The target is a bacterial ABM domain-containing protein, or possibly one domain of it, with the sequence: MIWMEFIKVQTSRANVAAMLKAFVLECKQYKGLLDAKVFVHTIVEDCSLCLLWKTDKAEPLGSNLGLHLSNTLKKYGLVDHSVWVEKEEIGEKLS

The starting binder is a nanobody (VHH) of 126 residues: QVQLVESGGGLVQAGGSLRLSCAASGNIFSIRIVGWYRQTPGSQRELVATIFLSKDGGAGNTNYVDSVKGRFTISGDNAKNTVYLQMSSLKPEDTAVYYCNLDQISVPRLRNYDYWGQGTQVTVSS

Predicted structure:
Amino acid sequence: MIWMEFIKVQTSRANVAAMLKAFVLECKQYKGLLDAKVFVHTIVEDCSLCLLWKTDKAEPLGSNLGLHLSNTLKKYGLVDHSVWVEKEEIGEKLS
Amino acid sequence: QVQLVESGGGLVQAGGSLRLSCAASGNIFSIRIVGWYRQTPGSQRELVATIFLSKDGGAGNTNYVDSVKGRFTISGDNAKNTVYLQMSSLKPEDTAVYYCNLDQISVPRLRNYDYWGQGTQVTVSS
Repeated sequence: MIWMEFIKVQTSRANVAAMLKAFVLECKQYKGLLDAKVFVHTIVEDCSLCLLWKTDKAEPLGSNLGLHLSNTLKKYGLVDHSVWVEKEEIGEKLS
Repeated sequence: QVQLVESGGGLVQAGGSLRLSCAASGNIFSIRIVGWYRQTPGSQRELVATIFLSKDGGAGNTNYVDSVKGRFTISGDNAKNTVYLQMSSLKPEDTAVYYCNLDQISVPRLRNYDYWGQGTQVTVSS
């Protein structure tokens, strides 16, 4: 199944986005990880990390990787960590 | 293990300059945040400046507390595992013990390692 986790950091520190970019560079060897991307807020210093997974099931509280990164980032800002699953289209099902 | 050695503190007149150094030795990871903190007696340590370092990306983004912006500059040398704090236009209120902090982050090991130096005294006379 395809699922993602989204780690948002509310911060006034410009170096948090650079941290997230370096985390992405070290993520490339995780089994089931399809992609990792950093997003920055258009107005404030807030930034986000998105981890996109293809695994047998989603982790409702986040992956071990996501939990580690989320806990690390709590030193540098207010962290919100959420997990999302791809929604199947209603009335059409492909196997 | 990691060891941090701070140097460059001392006594200086107001308006003067100092350069602090923090040399790290031991098992230094790629992803690090290095910070300078300062403390006066009876107060908690407070952040002064941080720099992000990656061995793949070199010295990165910096961050400063408002009271030192435009006066202090943090920089890093990945080849020497050394971080500097250039302090200019020093004021008596900058008098403190300055501490180097190294926060090493291992993504593959899912672990963080935090280290502090011994501190170096900076005294700014009027």

Residues are numbered sequentially along each chain, without an antibody numbering scheme. The site is largely helical. On one side, the target's Ala18, Met19, Ala22, Phe23 and Glu26 are flanked by loop residues, including Arg13, Asn15 and Tyr30, and on the other lie its Asn64, Leu65, His68, Thr72, Lys75 and Tyr76. The nanobody's CDR1 and CDR2 mainly cover the first group, while CDR3 runs along the second and reaches across to Phe23 and Tyr30.

All structures and effects on binding described here are computed, and none is measured. Each mutant is compared with its parent, the best design up to that point.

If F52A and N112Y are introduced together, the predicted verdict for binding is a large impairment. In the parent, Phe52 of CDR2 rests on the target's Ala18, Met19 and Ala22, and Asn112 of CDR3 hydrogen-bonds to target Thr72. Alanine removes most of a hydrophobic contact, while tyrosine puts a bulky ring in place of a compact amide. The mutant cannot be placed reliably on the target, and either replacement could be responsible.

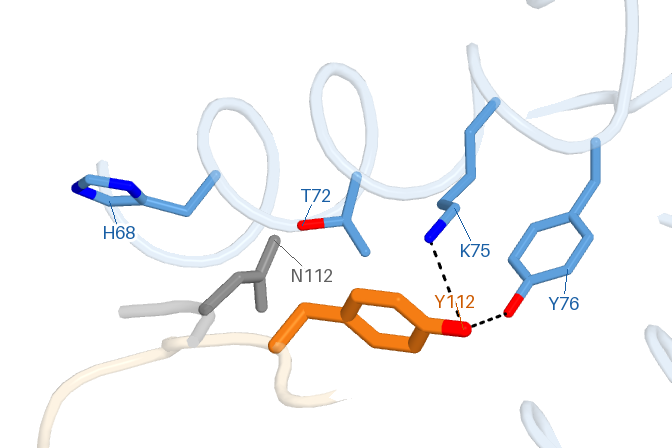
N112Y near target His68, Thr72, Lys75 and Tyr76, with the old side chain in gray, the new one in orange and target residues in blue. Here and below, any dashes link polar atoms that lie close in one sampled model; the text counts only contacts that most of the models share.

With I33V and S106E, the predicted affinity for the target falls. The parent's Ile33, in CDR1, lies against target Met19 and Tyr76, and its Ser106, in CDR3, makes a backbone hydrogen bond to target His68. The pair shortens one side chain and adds length and charge to the other. No dependable binding geometry emerges to separate their effects.

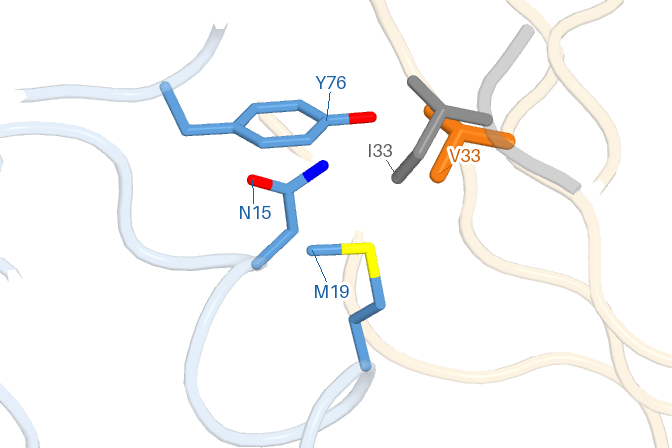
I33V beside target Asn15, Met19 and Tyr76.

With L110E, binding is predicted to weaken. Leu110 of CDR3 nestles against the target's Asn64, Leu65 and His68. The mutant's position is uncertain, but a carboxylate here would probably give up water without finding a good charged partner, while sacrificing the hydrophobic contact of leucine.

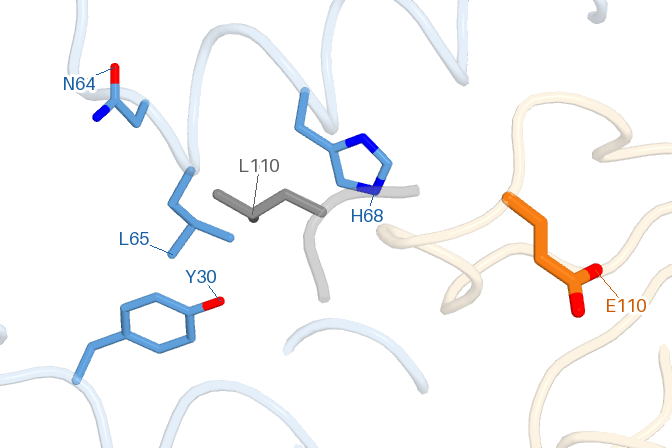
L110E, overlaid on the parent's pose, with target Tyr30, Asn64, Leu65 and His68.

The mutant combining D103A and V107P is expected to be a much weaker binder than its parent. In CDR3, Asp103 forms a salt bridge with target Lys75 and a hydrogen bond with Tyr76, while Val107 touches target Phe23 and Glu26 and hydrogen-bonds through its backbone to Tyr30. Alanine can make neither of the aspartate's interactions, and proline restricts the loop and lacks a backbone NH. Both are plausible costs, and the complex is too poorly defined to choose between them.

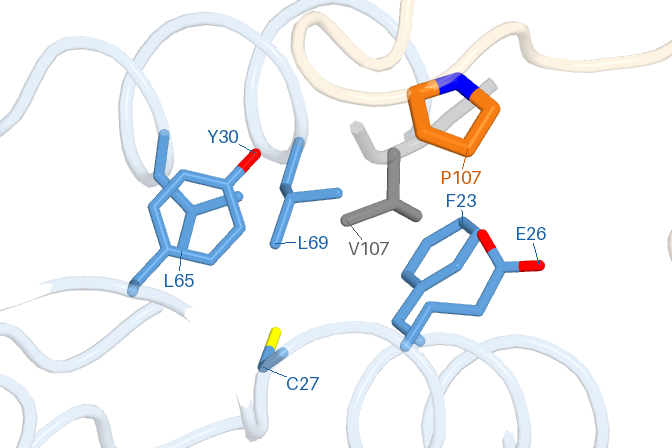
V107P, overlaid on the parent's pose, among target Phe23, Glu26, Cys27, Tyr30, Leu65 and Leu69.

If I33V is introduced alone, the computed verdict is an improvement. Valine keeps the contact with target Tyr76 but gives up Met19, and the binder's framework residue Asn61 loses its hydrogen bond to the backbone of target Ala14. These losses do not explain the gain. The result does suggest that S106E was the harmful member of the earlier pair. I33V is carried forward.

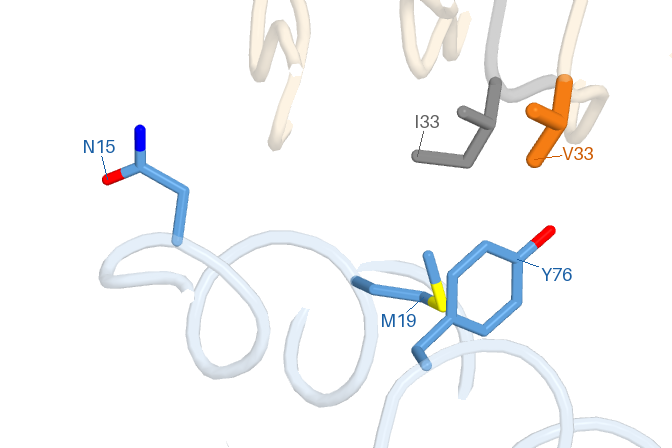
I33V with target Asn15, Met19 and Tyr76.

With F52L and S106V, the modelled affinity falls sharply. Leucine offers a smaller, non-aromatic surface to the target's Ala18, Met19 and Ala22. Valine at binder position 106 branches close to the backbone that bonds to target His68 and might distort it. The mutant has no well-defined pose, so neither explanation can be singled out.

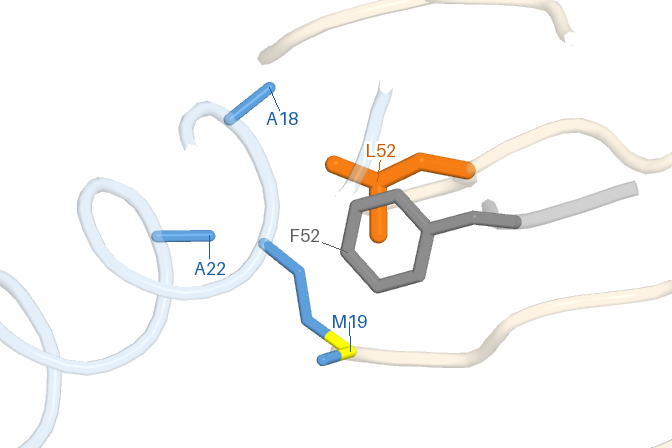
F52L facing target Ala18, Met19 and Ala22.

With F52Y and G58F, predicted binding weakens greatly. Tyrosine adds a hydroxyl to a ring that sits on a nonpolar patch, and phenylalanine replaces a CDR2 glycine that only grazed target Ala18. Crowding or lost loop flexibility may be at fault, although the model gives no trustworthy arrangement in which to check.

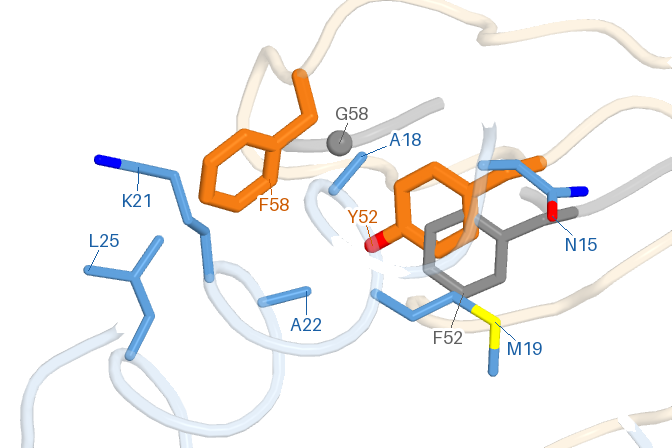
F52Y and G58F near target Asn15, Ala18, Met19, Lys21, Ala22 and Leu25.

The F52N mutant, set against its parent, is predicted to be a far weaker binder. It too lacks a reliable pose, but here a single replacement is responsible. The side chains of target Ala18, Met19 and Ala22 offer an amide little to hydrogen-bond with, which suggests that binder position 52 needs to be nonpolar.

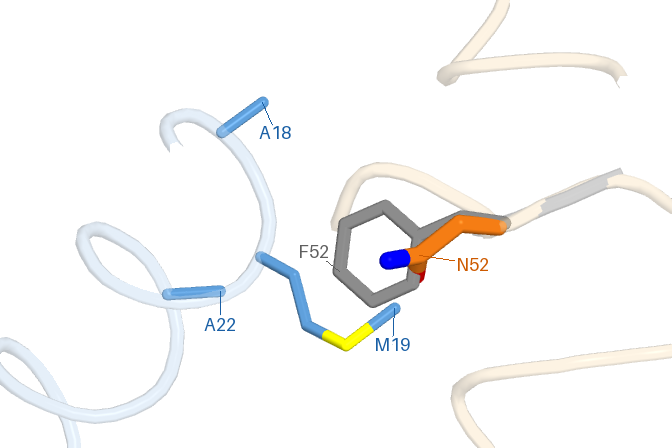
F52N, overlaid on the parent's pose, with target Ala18, Met19 and Ala22.

If D103E and V107I are introduced, the predicted verdict is an improvement. Glu103 retains the salt bridge to target Lys75 and now also lies against that residue. Ile107 stays on target Phe23 and Glu26, although the backbone bond to Tyr30 disappears, as do the contacts of binder Val33 with target Tyr76 and binder Asn63 with target Arg13. Each replacement adds a carbon while preserving its chemistry, so a closer fit is a reasonable inference, but the credit cannot be divided. Both enter the parent.

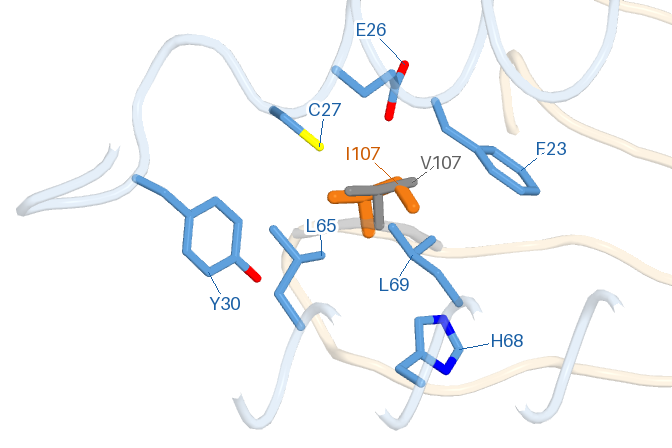
V107I among target Phe23, Glu26, Cys27, Tyr30, Leu65, His68 and Leu69.

With I105A and N112Q, the computed affinity drops steeply. Ile105 of CDR3 spans the target's Phe23 and Thr72, and alanine would probably leave a gap there. Glutamine keeps the amide of binder Asn112 but may carry it past its partner, target Thr72. With no convincing model of the complex, the loss belongs to the pair.

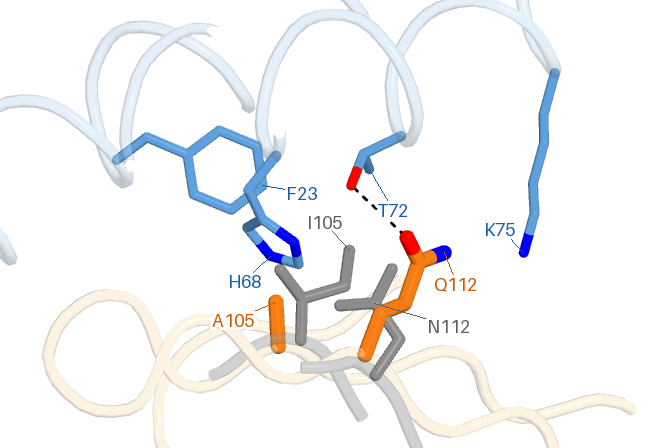
I105A and N112Q with target Phe23, His68, Thr72 and Lys75.

With D56S, predicted binding holds about steady. Asp56 of CDR2 leans on target Leu25 but sits near the like charge of Glu26. Serine removes that charge and keeps only a glancing contact with Leu25. Elsewhere, binder Asn61 shifts its hydrogen bond from the backbone of target Asn15 to that of Ala14, and binder Asn63 and Glu103 regain target Arg13 and Tyr76, respectively. Gains and losses may simply cancel, and the parent keeps Asp56.

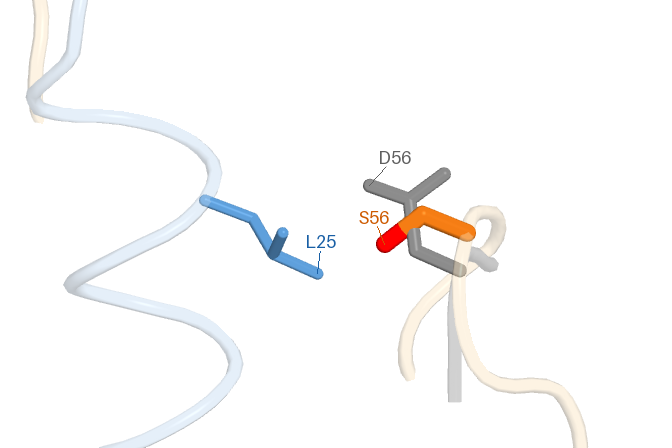
D56S beside target Leu25.

The N112D mutant is expected to bind more weakly than its parent. Aspartate keeps the hydrogen bond to target Thr72 and adds one to His68, along with a salt bridge to Lys75. However, binder Ser106 loses its backbone bond to His68, and binder Asn61 its bond to the backbone of target Asn15. The new interactions may not repay these losses and the cost of desolvating a charge.

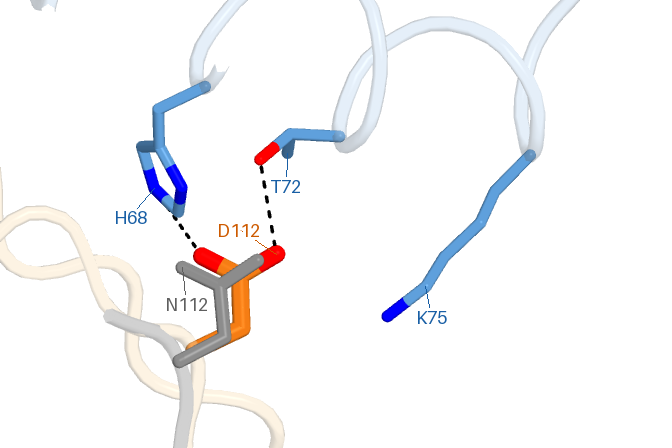
N112D with target His68, Thr72 and Lys75.

If L110I and R111F are introduced, the modelled verdict is a large impairment. Ile110 keeps target Asn64 and His68 but trades Leu65 for Tyr30. Phe111 makes a backbone hydrogen bond to His68, which the arginine scarcely reached. Among other shifts, binder Ile107 gains target Cys27 and binder Asp56 leaves target Leu25. Losing Leu65 or the arginine's charge may matter, but the contacts hardly account for so large an effect.

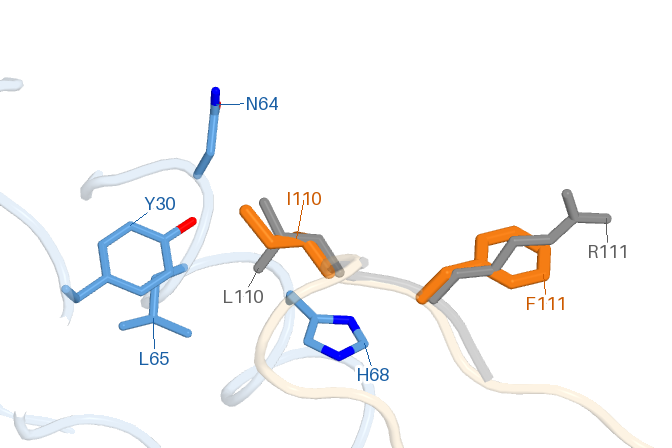
L110I and R111F near target Tyr30, Asn64, Leu65 and His68.

With N112D and Y113E, the predicted affinity stays roughly where it was. Asp112 again hydrogen-bonds to target His68 and Thr72, but neither it nor binder Glu103 now forms a salt bridge with Lys75. Binder Val33, Phe52 and Asn63 gain contacts, while Asp56 and Asn61 lose some. Position 113 in CDR3 makes no lasting contact with either side chain, so any compensation for N112D is presumably indirect. Neither replacement is retained.

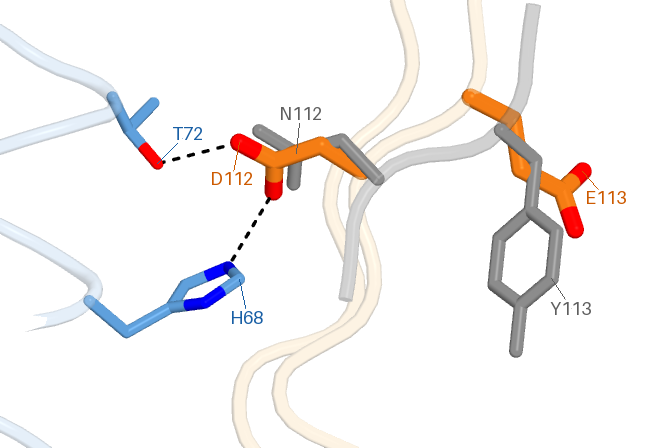
N112D and Y113E with target His68 and Thr72.

With G57I and P108R, binding is predicted to improve. Gly57 of CDR2 had no stable contact, whereas isoleucine lies across the target's Lys21, Ala22 and Leu25, and binder Asp56 lets go of Leu25. Position 108 in CDR3 stays peripheral, brushing target Tyr30 instead of Glu26. The new hydrophobic cover on the helix is the likelier source of the gain, although no mutant isolates it. Both replacements are carried forward.

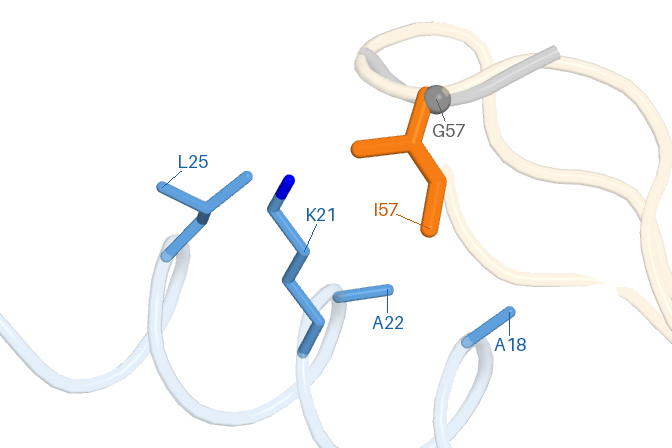
G57I against target Ala18, Lys21, Ala22 and Leu25.

The L110H mutant, compared with this new parent, is a weaker binder in the prediction. Histidine keeps the contacts with target Asn64, Leu65 and His68 and adds hydrogen bonds to Tyr30 and, through its backbone, His68, while binder Phe52 loses target Ala18. Taken with the glutamate and isoleucine mutants, this suggests that leucine's nonpolar character and shape suit the spot better than extra polar bonds do.

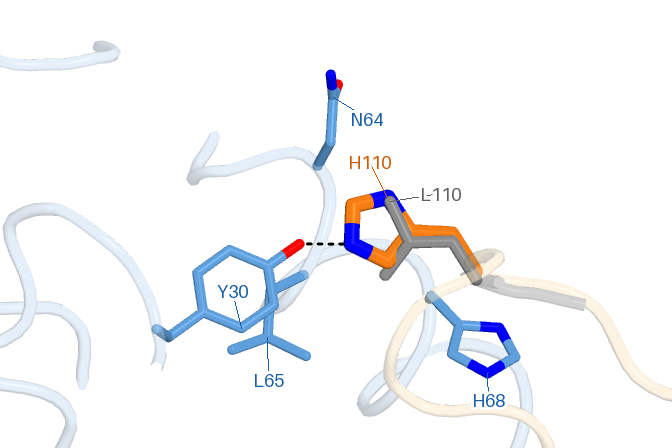
L110H with target Tyr30, Asn64, Leu65 and His68.

If F52L and N112D are introduced, the expected verdict is an impairment. Leu52 holds target Ala18 and Met19 but not Ala22, and binder Ile57 slips off target Lys21 and Ala22. Asp112 bonds to target His68, Thr72 and Lys75, again with loss of the backbone bond from binder Ser106. Since N112D was already unfavorable alone, the leucine cannot be judged separately.

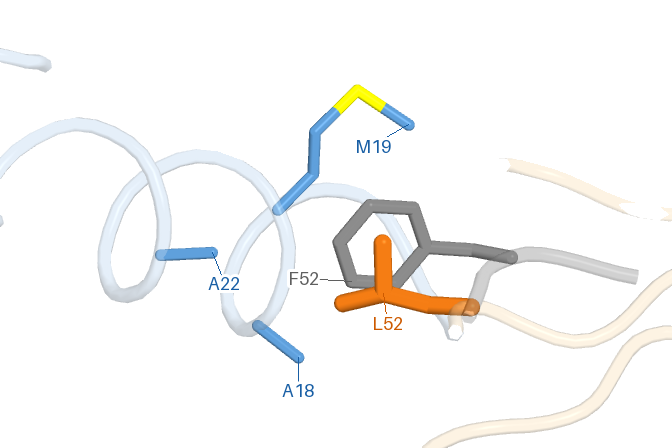
F52L beside target Ala18, Met19 and Ala22.

With F52V, the predicted affinity rises. Valine gives up target Ala22, keeps Ala18 and Met19, and gains Asn15. Binder Val33 recovers target Met19 and Tyr76, and binder Thr50 hydrogen-bonds to Asn15, although binder Asn61 no longer rests against that residue. A compact, branched, nonpolar side chain may let its neighbors settle closer. The benefit could depend on Ile57, which covers Ala22 and was absent when alanine, tyrosine and asparagine were tried. F52V joins the parent.

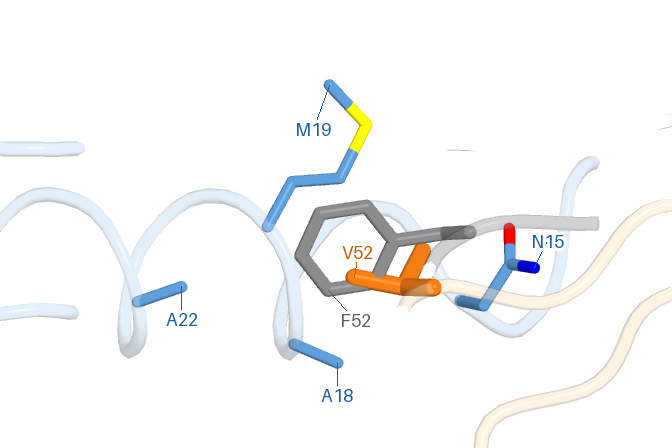
F52V with target Asn15, Ala18, Met19 and Ala22.

With K55D and N112D, computed binding is essentially unchanged. Lys55 of CDR2 only skimmed target Glu26, and aspartate there makes no persistent contact. Asp112 gains target His68 and Lys75, but binder Ser106 loses its bond to His68 and binder Asp114 its salt bridge to Lys75. The interactions appear to be redistributed without net benefit, and the parent stands.

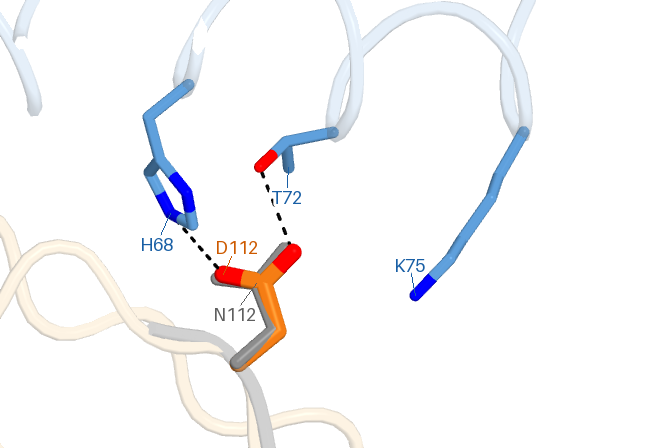
N112D near target His68, Thr72 and Lys75.

The best design carries I33V, F52V, G57I, D103E, V107I and P108R. It is predicted to bind far better than the starting nanobody, with a confidently modelled interface, and its sequence is: QVQLVESGGGLVQAGGSLRLSCAASGNIFSIRVVGWYRQTPGSQRELVATIVLSKDIGAGNTNYVDSVKGRFTISGDNAKNTVYLQMSSLKPEDTAVYYCNLEQISIRRLRNYDYWGQGTQVTVSS

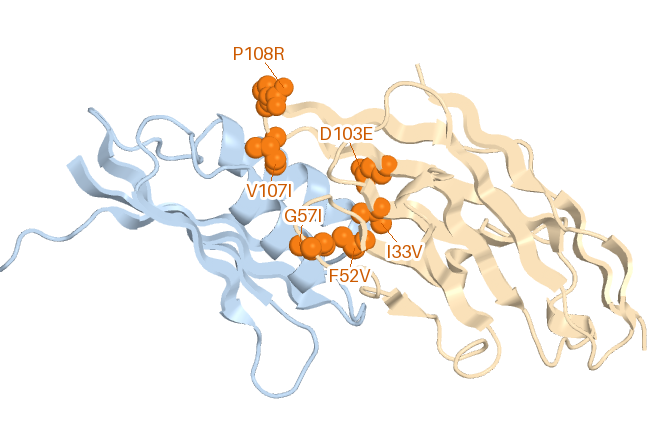
The final complex, with the target in pale blue, the binder in pale orange and the side chains that differ from the start as orange spheres.

Against this target, the predictions favor well-fitted aliphatic side chains surrounded by polar anchors. The binder's Ile31, Val33, Val52 and Ile57 together cover the target's helical face from Ala18 to Glu26, with valine preferred at 33 and 52 over the larger originals. In CDR3, Ile105 spans target Phe23 and Thr72, Ile107 lies among Phe23, Glu26, Cys27, Tyr30 and Leu65, and Leu110 sits on Asn64, Leu65 and His68. The favored polar arrangement pairs the binder's acidic Glu103 and Asp114 with target Lys75, its neutral Asn112 with Thr72, the backbones of Ser106 and Leu110 with His68, and Thr50 and Asn61 with Asn15.

The predictions disfavor polar or charged side chains in place of the hydrophobic ones at binder positions 52 and 110, and probably glutamate at 106. Aspartate at 112 never brings a predicted gain, despite its additional bonds. Removing the acid at 103, shrinking 105, or placing proline at 107 or a bulky ring at 58 also merits caution, although each was tested only alongside another replacement.